# Varying a nanobody against an ArnR1-like winged helix protein

The target was an ArnR1-like winged helix-turn-helix domain-containing protein from a Candidatus Bathyarchaeota archaeon.

Target sequence: MRSLNERLRLARAVLRELNRQPLGRTNLEKKIVRRLDVHATHATFEGIFQYLVKSGYVQKSEPKHRAPYRITEKGKKLLEGLQS

Starting nanobody, numbered sequentially along the chain: QVQLVESGGGVVQPGRSLRLSCAASGFDSGLFEMGWYRQAPGKQRELVASILNIFGEKNYADSVKGRFTISRDNSKNTMYLQMNSLKPEDTAVYYCAKIIIGYGGSYDYWGQGTQVTVSS

The two are predicted to dock like this:
Amino acid sequence: MRSLNERLRLARAVLRELNRQPLGRTNLEKKIVRRLDVHATHATFEGIFQYLVKSGYVQKSEPKHRAPYRITEKGKKLLEGLQS
Amino acid sequence: QVQLVESGGGVVQPGRSLRLSCAASGFDSGLFEMGWYRQAPGKQRELVASILNIFGEKNYADSVKGRFTISRDNSKNTMYLQMNSLKPEDTAVYYCAKIIIGYGGSYDYWGQGTQVTVSS
């Protein structure tokens, strides 16, 4: 089993939190960076978050500008691998 | 269910290039690593290159860094190994492998191998 590097830990944190509840991007970033002491700059968070959205692990809950994001079924499977 | 089929091996002169392909079926959307391993006569199987299914993270054996490049084409469900500047020491059977992250070695899948021979 390989150790999670910084990017994988951040992805796990994002997916774990969105698995609990849908959140807007700004509130999600605030919760993860401040409370979880995840080693991330704003730019790193944005890059990881955009990757997760673009790859289909995370999506907007509805097609509105400020809609919160939710984890997808694909994202839940990725989270399972990241938590083992 | 998971099947891996290697192709692209052959006999080439030192300094030439080869491109190996690994056609895969039965992949899931979880966390996994795909890679190339090789085994030369009388030696143990060794990692050559691997790629994680997210973030494009790659790993290479020191002996091939700068000469070999691993890549994936998700649209074709195919992994490639571009092998440049080949040396006689690269002669081996090359195996494609898929390793499911989060389970022990019981979920490792292997192809049957393709021979690469580098000789003058």

All structures and effects on binding described here came from computation rather than experiment.

## Trial 1: Methionine for Gly30, lysine for Leu52

Methionine in place of Gly30 and lysine in place of Leu52 gave much lower predicted affinity than the starting nanobody, the first reference. Gly30 in CDR1 had grazed target Lys77 and Leu78, while Leu52 in CDR2 had rested against target Leu8. The variant could not be placed reliably. Added bulk or charge may have interfered, but the changes were not separated.

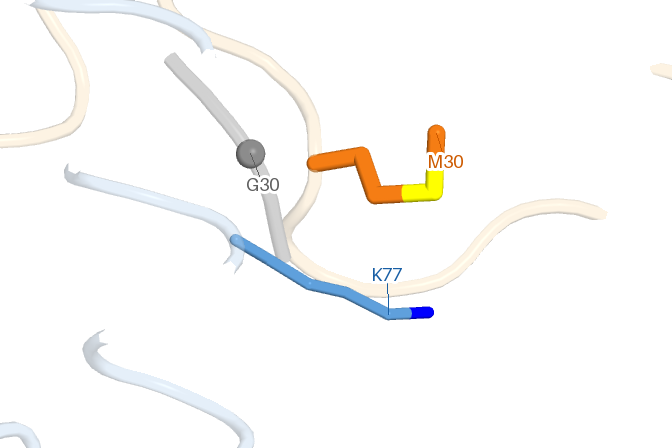
Methionine (orange) in place of Gly30 (gray), overlaid on the reference pose near target Lys77 (blue). The close-ups each come from a single predicted structure, whose polar contacts are dashed; the description keeps to bonds found in a majority of the models.

## Trial 2: Tyrosine for Phe55

Tyrosine in place of Phe55 was predicted to be very harmful. This CDR2 phenylalanine had nestled among target Arg7, Leu8, Ala11, Ile48 and Tyr51, with a backbone hydrogen bond to Tyr51. Adding just a hydroxyl left no convincing complex, suggesting that this largely nonpolar pocket had no room or partner for it.

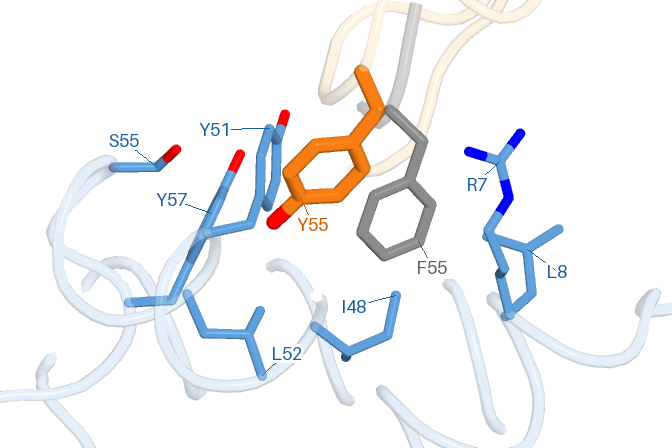
Tyrosine in place of Phe55, overlaid on the reference pose among target residues including Arg7, Leu8, Ile48 and Tyr51.

## Trial 3: Aspartate for Leu31

With aspartate in place of Leu31, the nanobody was far less likely to bind, by the model. The CDR1 leucine had covered Leu78, Gly81 and Leu82 on a target helix, and the variant found no clear position. Burying a carboxylate on that greasy patch would probably strip away its water without compensation.

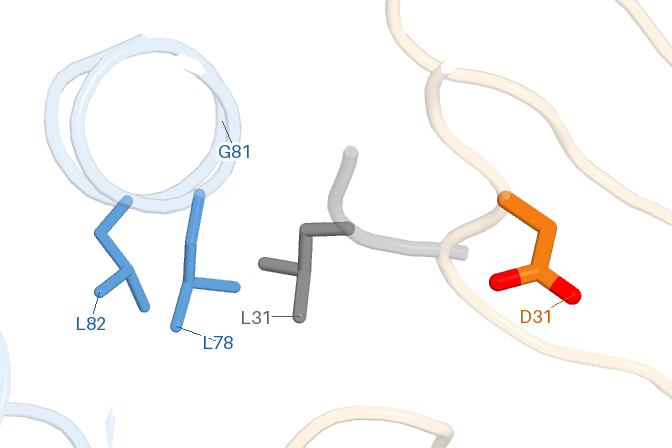
Aspartate in place of Leu31, set on the reference pose beside target Leu78, Gly81 and Leu82.

## Trial 4: Asparagine for Glu57

Asparagine in place of Glu57 lowered predicted affinity sharply. From CDR2, the glutamate had formed a salt bridge with target Arg7 and a hydrogen bond with target Asn5. Asparagine is shorter and neutral, so losing the charge pair may explain why no dependable complex emerged.

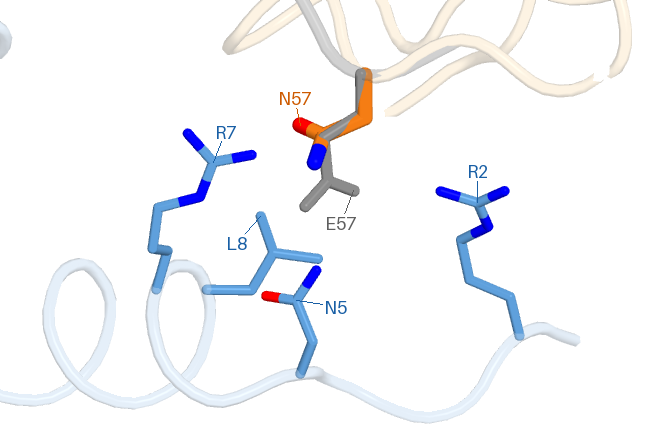
Asparagine in place of Glu57, overlaid on the reference pose near target Arg2, Asn5, Arg7 and Leu8.

## Trial 5: Histidine for Asn53, tyrosine for Phe55

Histidine in place of Asn53, together with tyrosine in place of Phe55, was predicted to be strongly harmful. Asn53 in CDR2 had only brushed target Tyr51 and Tyr57, while Phe55 had filled the pocket. The variant's placement was uncertain, as with tyrosine alone, so histidine offered no evident rescue.

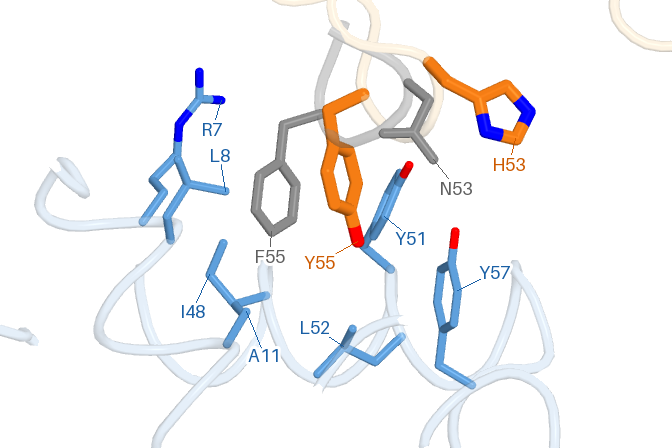
Histidine in place of Asn53 and tyrosine in place of Phe55, on the reference pose near target Leu8, Ile48, Tyr51 and Tyr57.

## Trial 6: Methionine for Leu52, aspartate for Ile101

Methionine in place of Leu52 and aspartate in place of Ile101 made binding much less likely, by the model. Leu52 had met target Leu8, and Ile101 in CDR3 had skimmed target Arg2, Gly81 and Ser84. No reliable arrangement remained. Aspartate was the more drastic change chemically, but either could have been responsible.

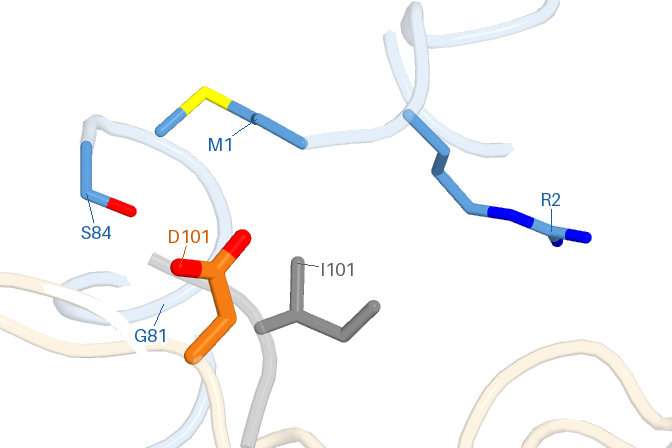
Aspartate in place of Ile101, set on the reference pose near target Met1, Arg2, Gly81 and Ser84.

## Trial 7: Isoleucine for Gly102

Isoleucine in place of Gly102 raised predicted affinity, and this variant became the reference. The CDR3 position made only glancing contact with target Ser84 before and after, so the contacts did not explain the gain. A branched residue may have steadied a loop that glycine left flexible.

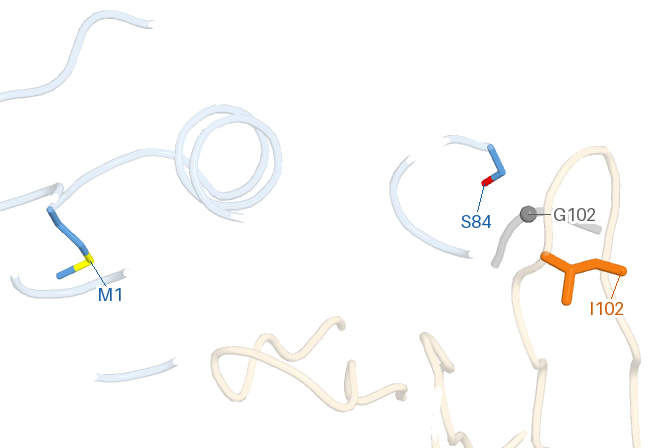
Isoleucine in place of Gly102, with target Met1 and Ser84.

## Trial 8: Tyrosine for Phe55, with Ile102 present

On the new reference, tyrosine in place of Phe55 again gave far lower predicted affinity. Phenylalanine had lain against target Leu4, Arg7, Leu8, Ile48 and Tyr51, whereas the variant had no trustworthy placement. The pocket's apparent intolerance of a hydroxyl persisted.

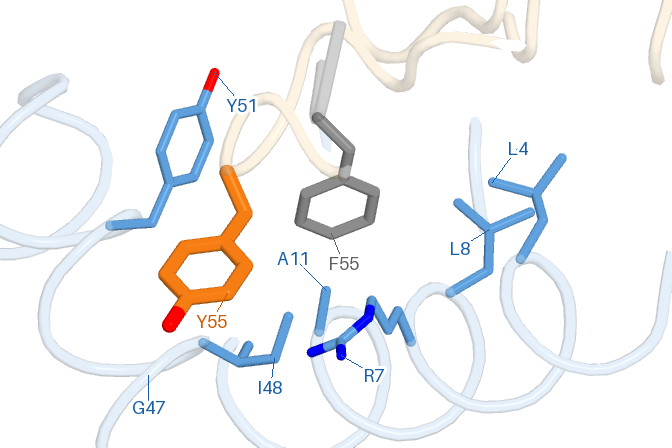
Tyrosine in place of Phe55, among target residues including Leu4, Arg7, Leu8, Ile48 and Tyr51.

## Trial 9: Leucine for Phe27, aspartate for Ile102

Leucine in place of Phe27 and aspartate in place of Ile102 were together predicted to be very harmful. Phe27 in CDR1 had just reached target Lys77, and Ile102 had grazed target Ser84. Such light contacts hardly explained the loss of a well-defined complex, though either residue might have supported its loop's shape.

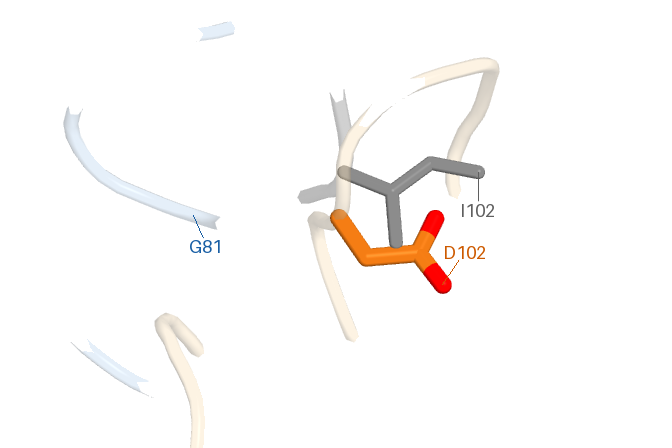
Aspartate in place of Ile102, with target Gly81.

## Trial 10: Threonine for Ile101

Threonine in place of Ile101 left the nanobody much less likely to bind, by the model. Isoleucine had touched target Gly81 and Ser84 only lightly, yet the variant could not be positioned with confidence. Threonine keeps the branching but is smaller and polar, suggesting that nonpolar bulk mattered here.

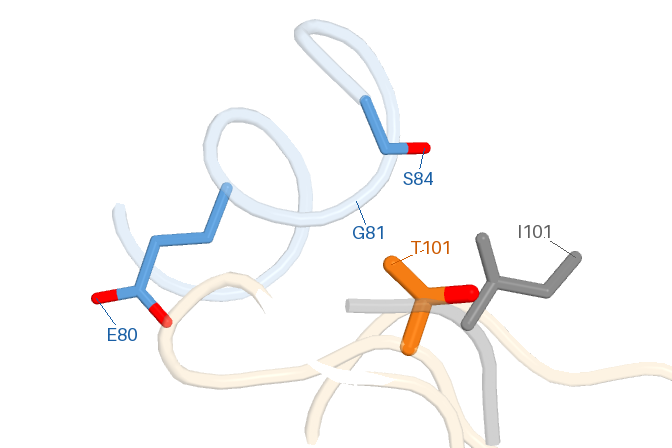
Threonine in place of Ile101, overlaid on the reference pose near target Glu80, Gly81 and Ser84.

## Trial 11: Threonine for Asp28, isoleucine for Glu33

Threonine in place of Asp28 and isoleucine in place of Glu33 were predicted to be helpful as a pair, and both were carried forward. Neither CDR1 position held a consistent target contact before or after. Elsewhere, binder Ser29 settled against target Lys77, and binder Tyr103 against target Gln83. Replacing two acidic residues may have worked indirectly, by shifting the loops.

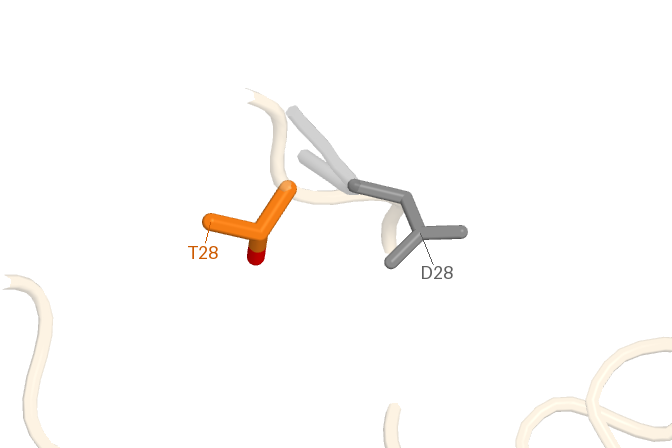
Threonine in place of Asp28, with no target residue close enough to show.

## Trial 12: Isoleucine for Asn53

With isoleucine in place of Asn53, predicted affinity was far lower. The asparagine's faint contacts with target Tyr51 and Tyr57 did not account for the absence of a reliable complex. Asparagine often stabilizes turns, and here it may have positioned the neighboring Ile54 and Phe55.

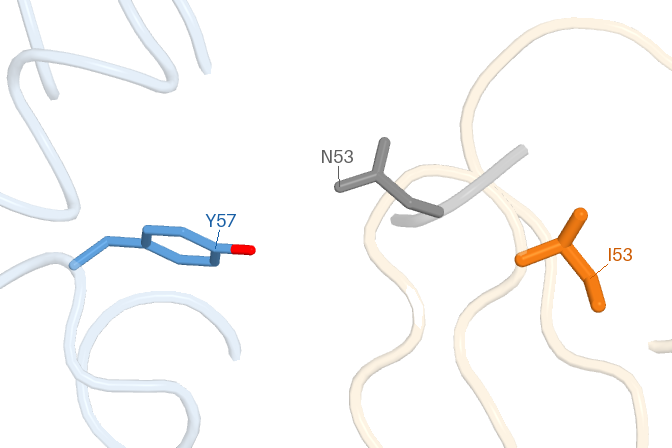
Isoleucine in place of Asn53, with target Tyr57.

## Trial 13: Valine for Ile54, aspartate for Glu57

Valine in place of Ile54 and aspartate in place of Glu57 made binding far less likely, by the model. Ile54 had pressed against target Tyr51, Tyr57 and Leu78, while Glu57 had met target Leu4 and paired with Arg7. Each change preserved the chemistry and removed one carbon, yet no clear binding arrangement survived. Reach probably mattered at one or both positions.

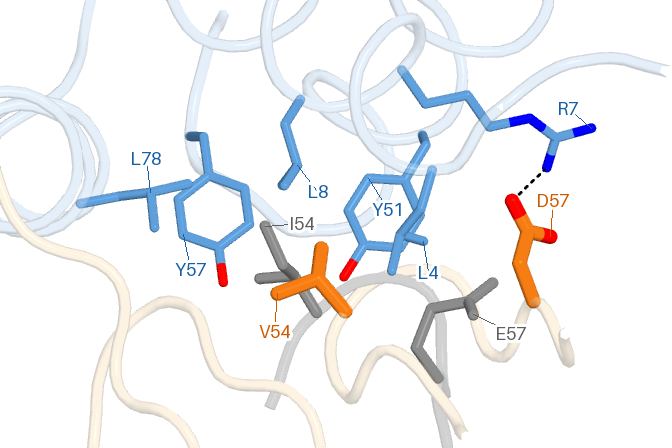
Valine in place of Ile54 and aspartate in place of Glu57, near target Leu4, Arg7, Tyr51, Tyr57 and Leu78.

## Trial 14: Aspartate for Ser29, arginine for Leu52

Aspartate in place of Ser29 and arginine in place of Leu52 lowered predicted affinity. Asp29 kept serine's contact with target Lys77 and added Lys74, and Arg52 lay against target Leu4 as leucine had. Binder Ile54, however, traded target Tyr57 for Leu82, and binder Tyr103 lost target Gln83. Those shifts may have outweighed any benefit from an acid beside two lysines.

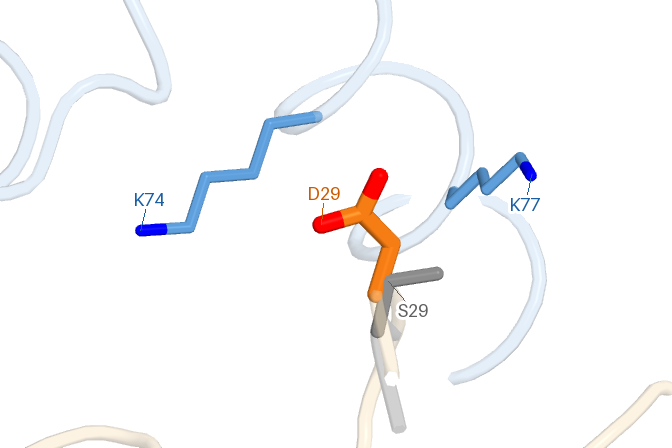
Aspartate in place of Ser29, with target Lys74 and Lys77.

## Trial 15: Glutamine for Tyr103, arginine for Gly105

Glutamine in place of Tyr103 and arginine in place of Gly105 gave higher predicted affinity, and both entered the reference. Tyrosine had leaned on target Gln83. Now Gln103 and Gly104 formed backbone-to-backbone hydrogen bonds with target Glu80 and Gln83, respectively, although binder Leu31 lost target Leu82. Position 105 had no lasting contact in either form. The gain plausibly came from how the CDR3 backbone lay.

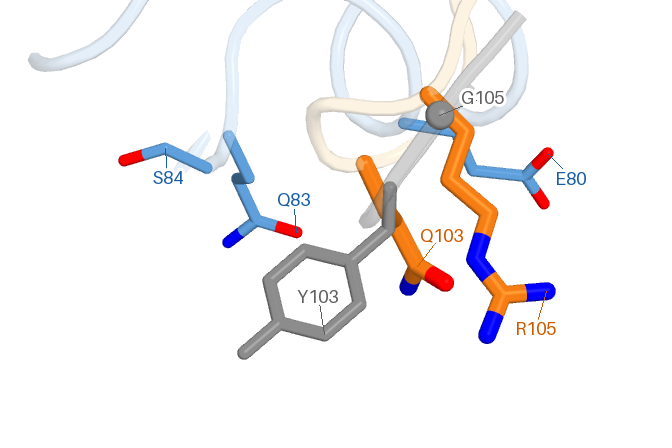
Glutamine in place of Tyr103 and arginine in place of Gly105, with target Glu80, Gln83 and Ser84.

## Trial 16: Valine for Leu31, arginine for Gln103

Valine in place of Leu31, combined with arginine in place of Gln103, was predicted to be highly harmful. The shorter valine kept target Gly81 but exchanged Leu78 for Leu82. Arg103 merely brushed target Glu80 despite their opposite charges. Both CDR3 backbone hydrogen bonds disappeared, and binder Ile54 lost target Tyr57, suggesting a disturbance across all three loops.

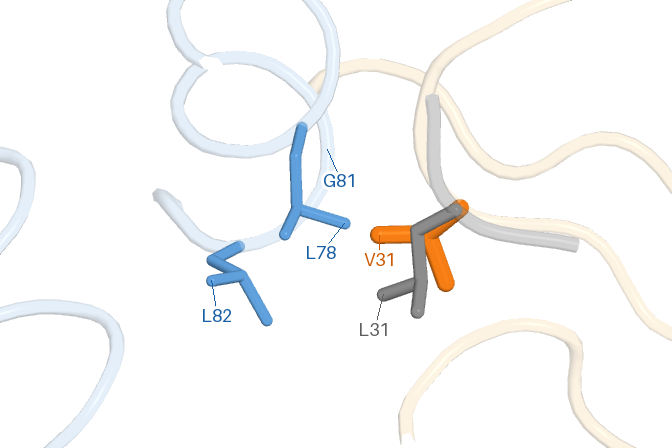
Valine in place of Leu31, with target Leu78, Gly81 and Leu82.

## Trial 17: Serine for Ile54, aspartate for Glu57

Serine in place of Ile54 and aspartate in place of Glu57 brought much lower predicted affinity. Ile54 had sat among target Leu8, Tyr51, Tyr57 and Leu78, and Glu57 had held its salt bridge to target Arg7. The variant lacked a credible placement. Small, polar serine probably suited that nonpolar cluster poorly, and aspartate may have fallen short of the arginine.

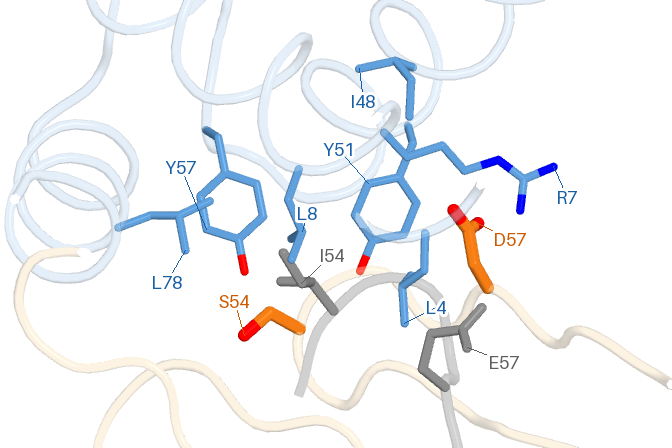
Serine in place of Ile54 and aspartate in place of Glu57, near target Arg7, Leu8, Tyr51, Tyr57 and Leu78.

## What this target wants from a binder

The best design came from trial 15 and carried Thr28, Ile33, Ile102, Gln103 and Arg105. Its interface was confidently modelled, and its predicted affinity was far higher than the start's.

Final nanobody: QVQLVESGGGVVQPGRSLRLSCAASGFTSGLFIMGWYRQAPGKQRELVASILNIFGEKNYADSVKGRFTISRDNSKNTMYLQMNSLKPEDTAVYYCAKIIIIQGRSYDYWGQGTQVTVSS

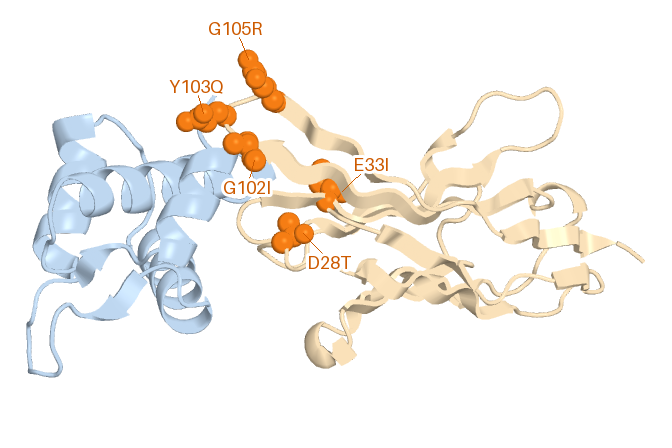
The final complex, with the target pale blue, the nanobody pale orange and side chains that differ from the start as orange spheres.

The predictions favored a nonpolar core on the binder: Phe55 in the pocket around target Leu8, Ile48 and Tyr51, Ile54 against target Tyr51, Tyr57 and Leu78, Leu31 over target Leu78 and Gly81, and Leu52 beside target Leu4. Around that core they favored Glu57 reaching target Arg7, Ser29 against target Lys77, and a CDR3 backbone hydrogen-bonded to target Glu80 and Gln83. Binder Asn53, Ile101 and Ile102 were also preferred despite scant contact, perhaps for loop shape.

The clearest things to avoid in the binder, by the model, were a ring hydroxyl at 55, an acid at 31, a short neutral residue at 57, isoleucine at 53 and a smaller polar residue at 101. Shortening positions 54 and 57 together was also strongly disfavored, even with their chemistry preserved.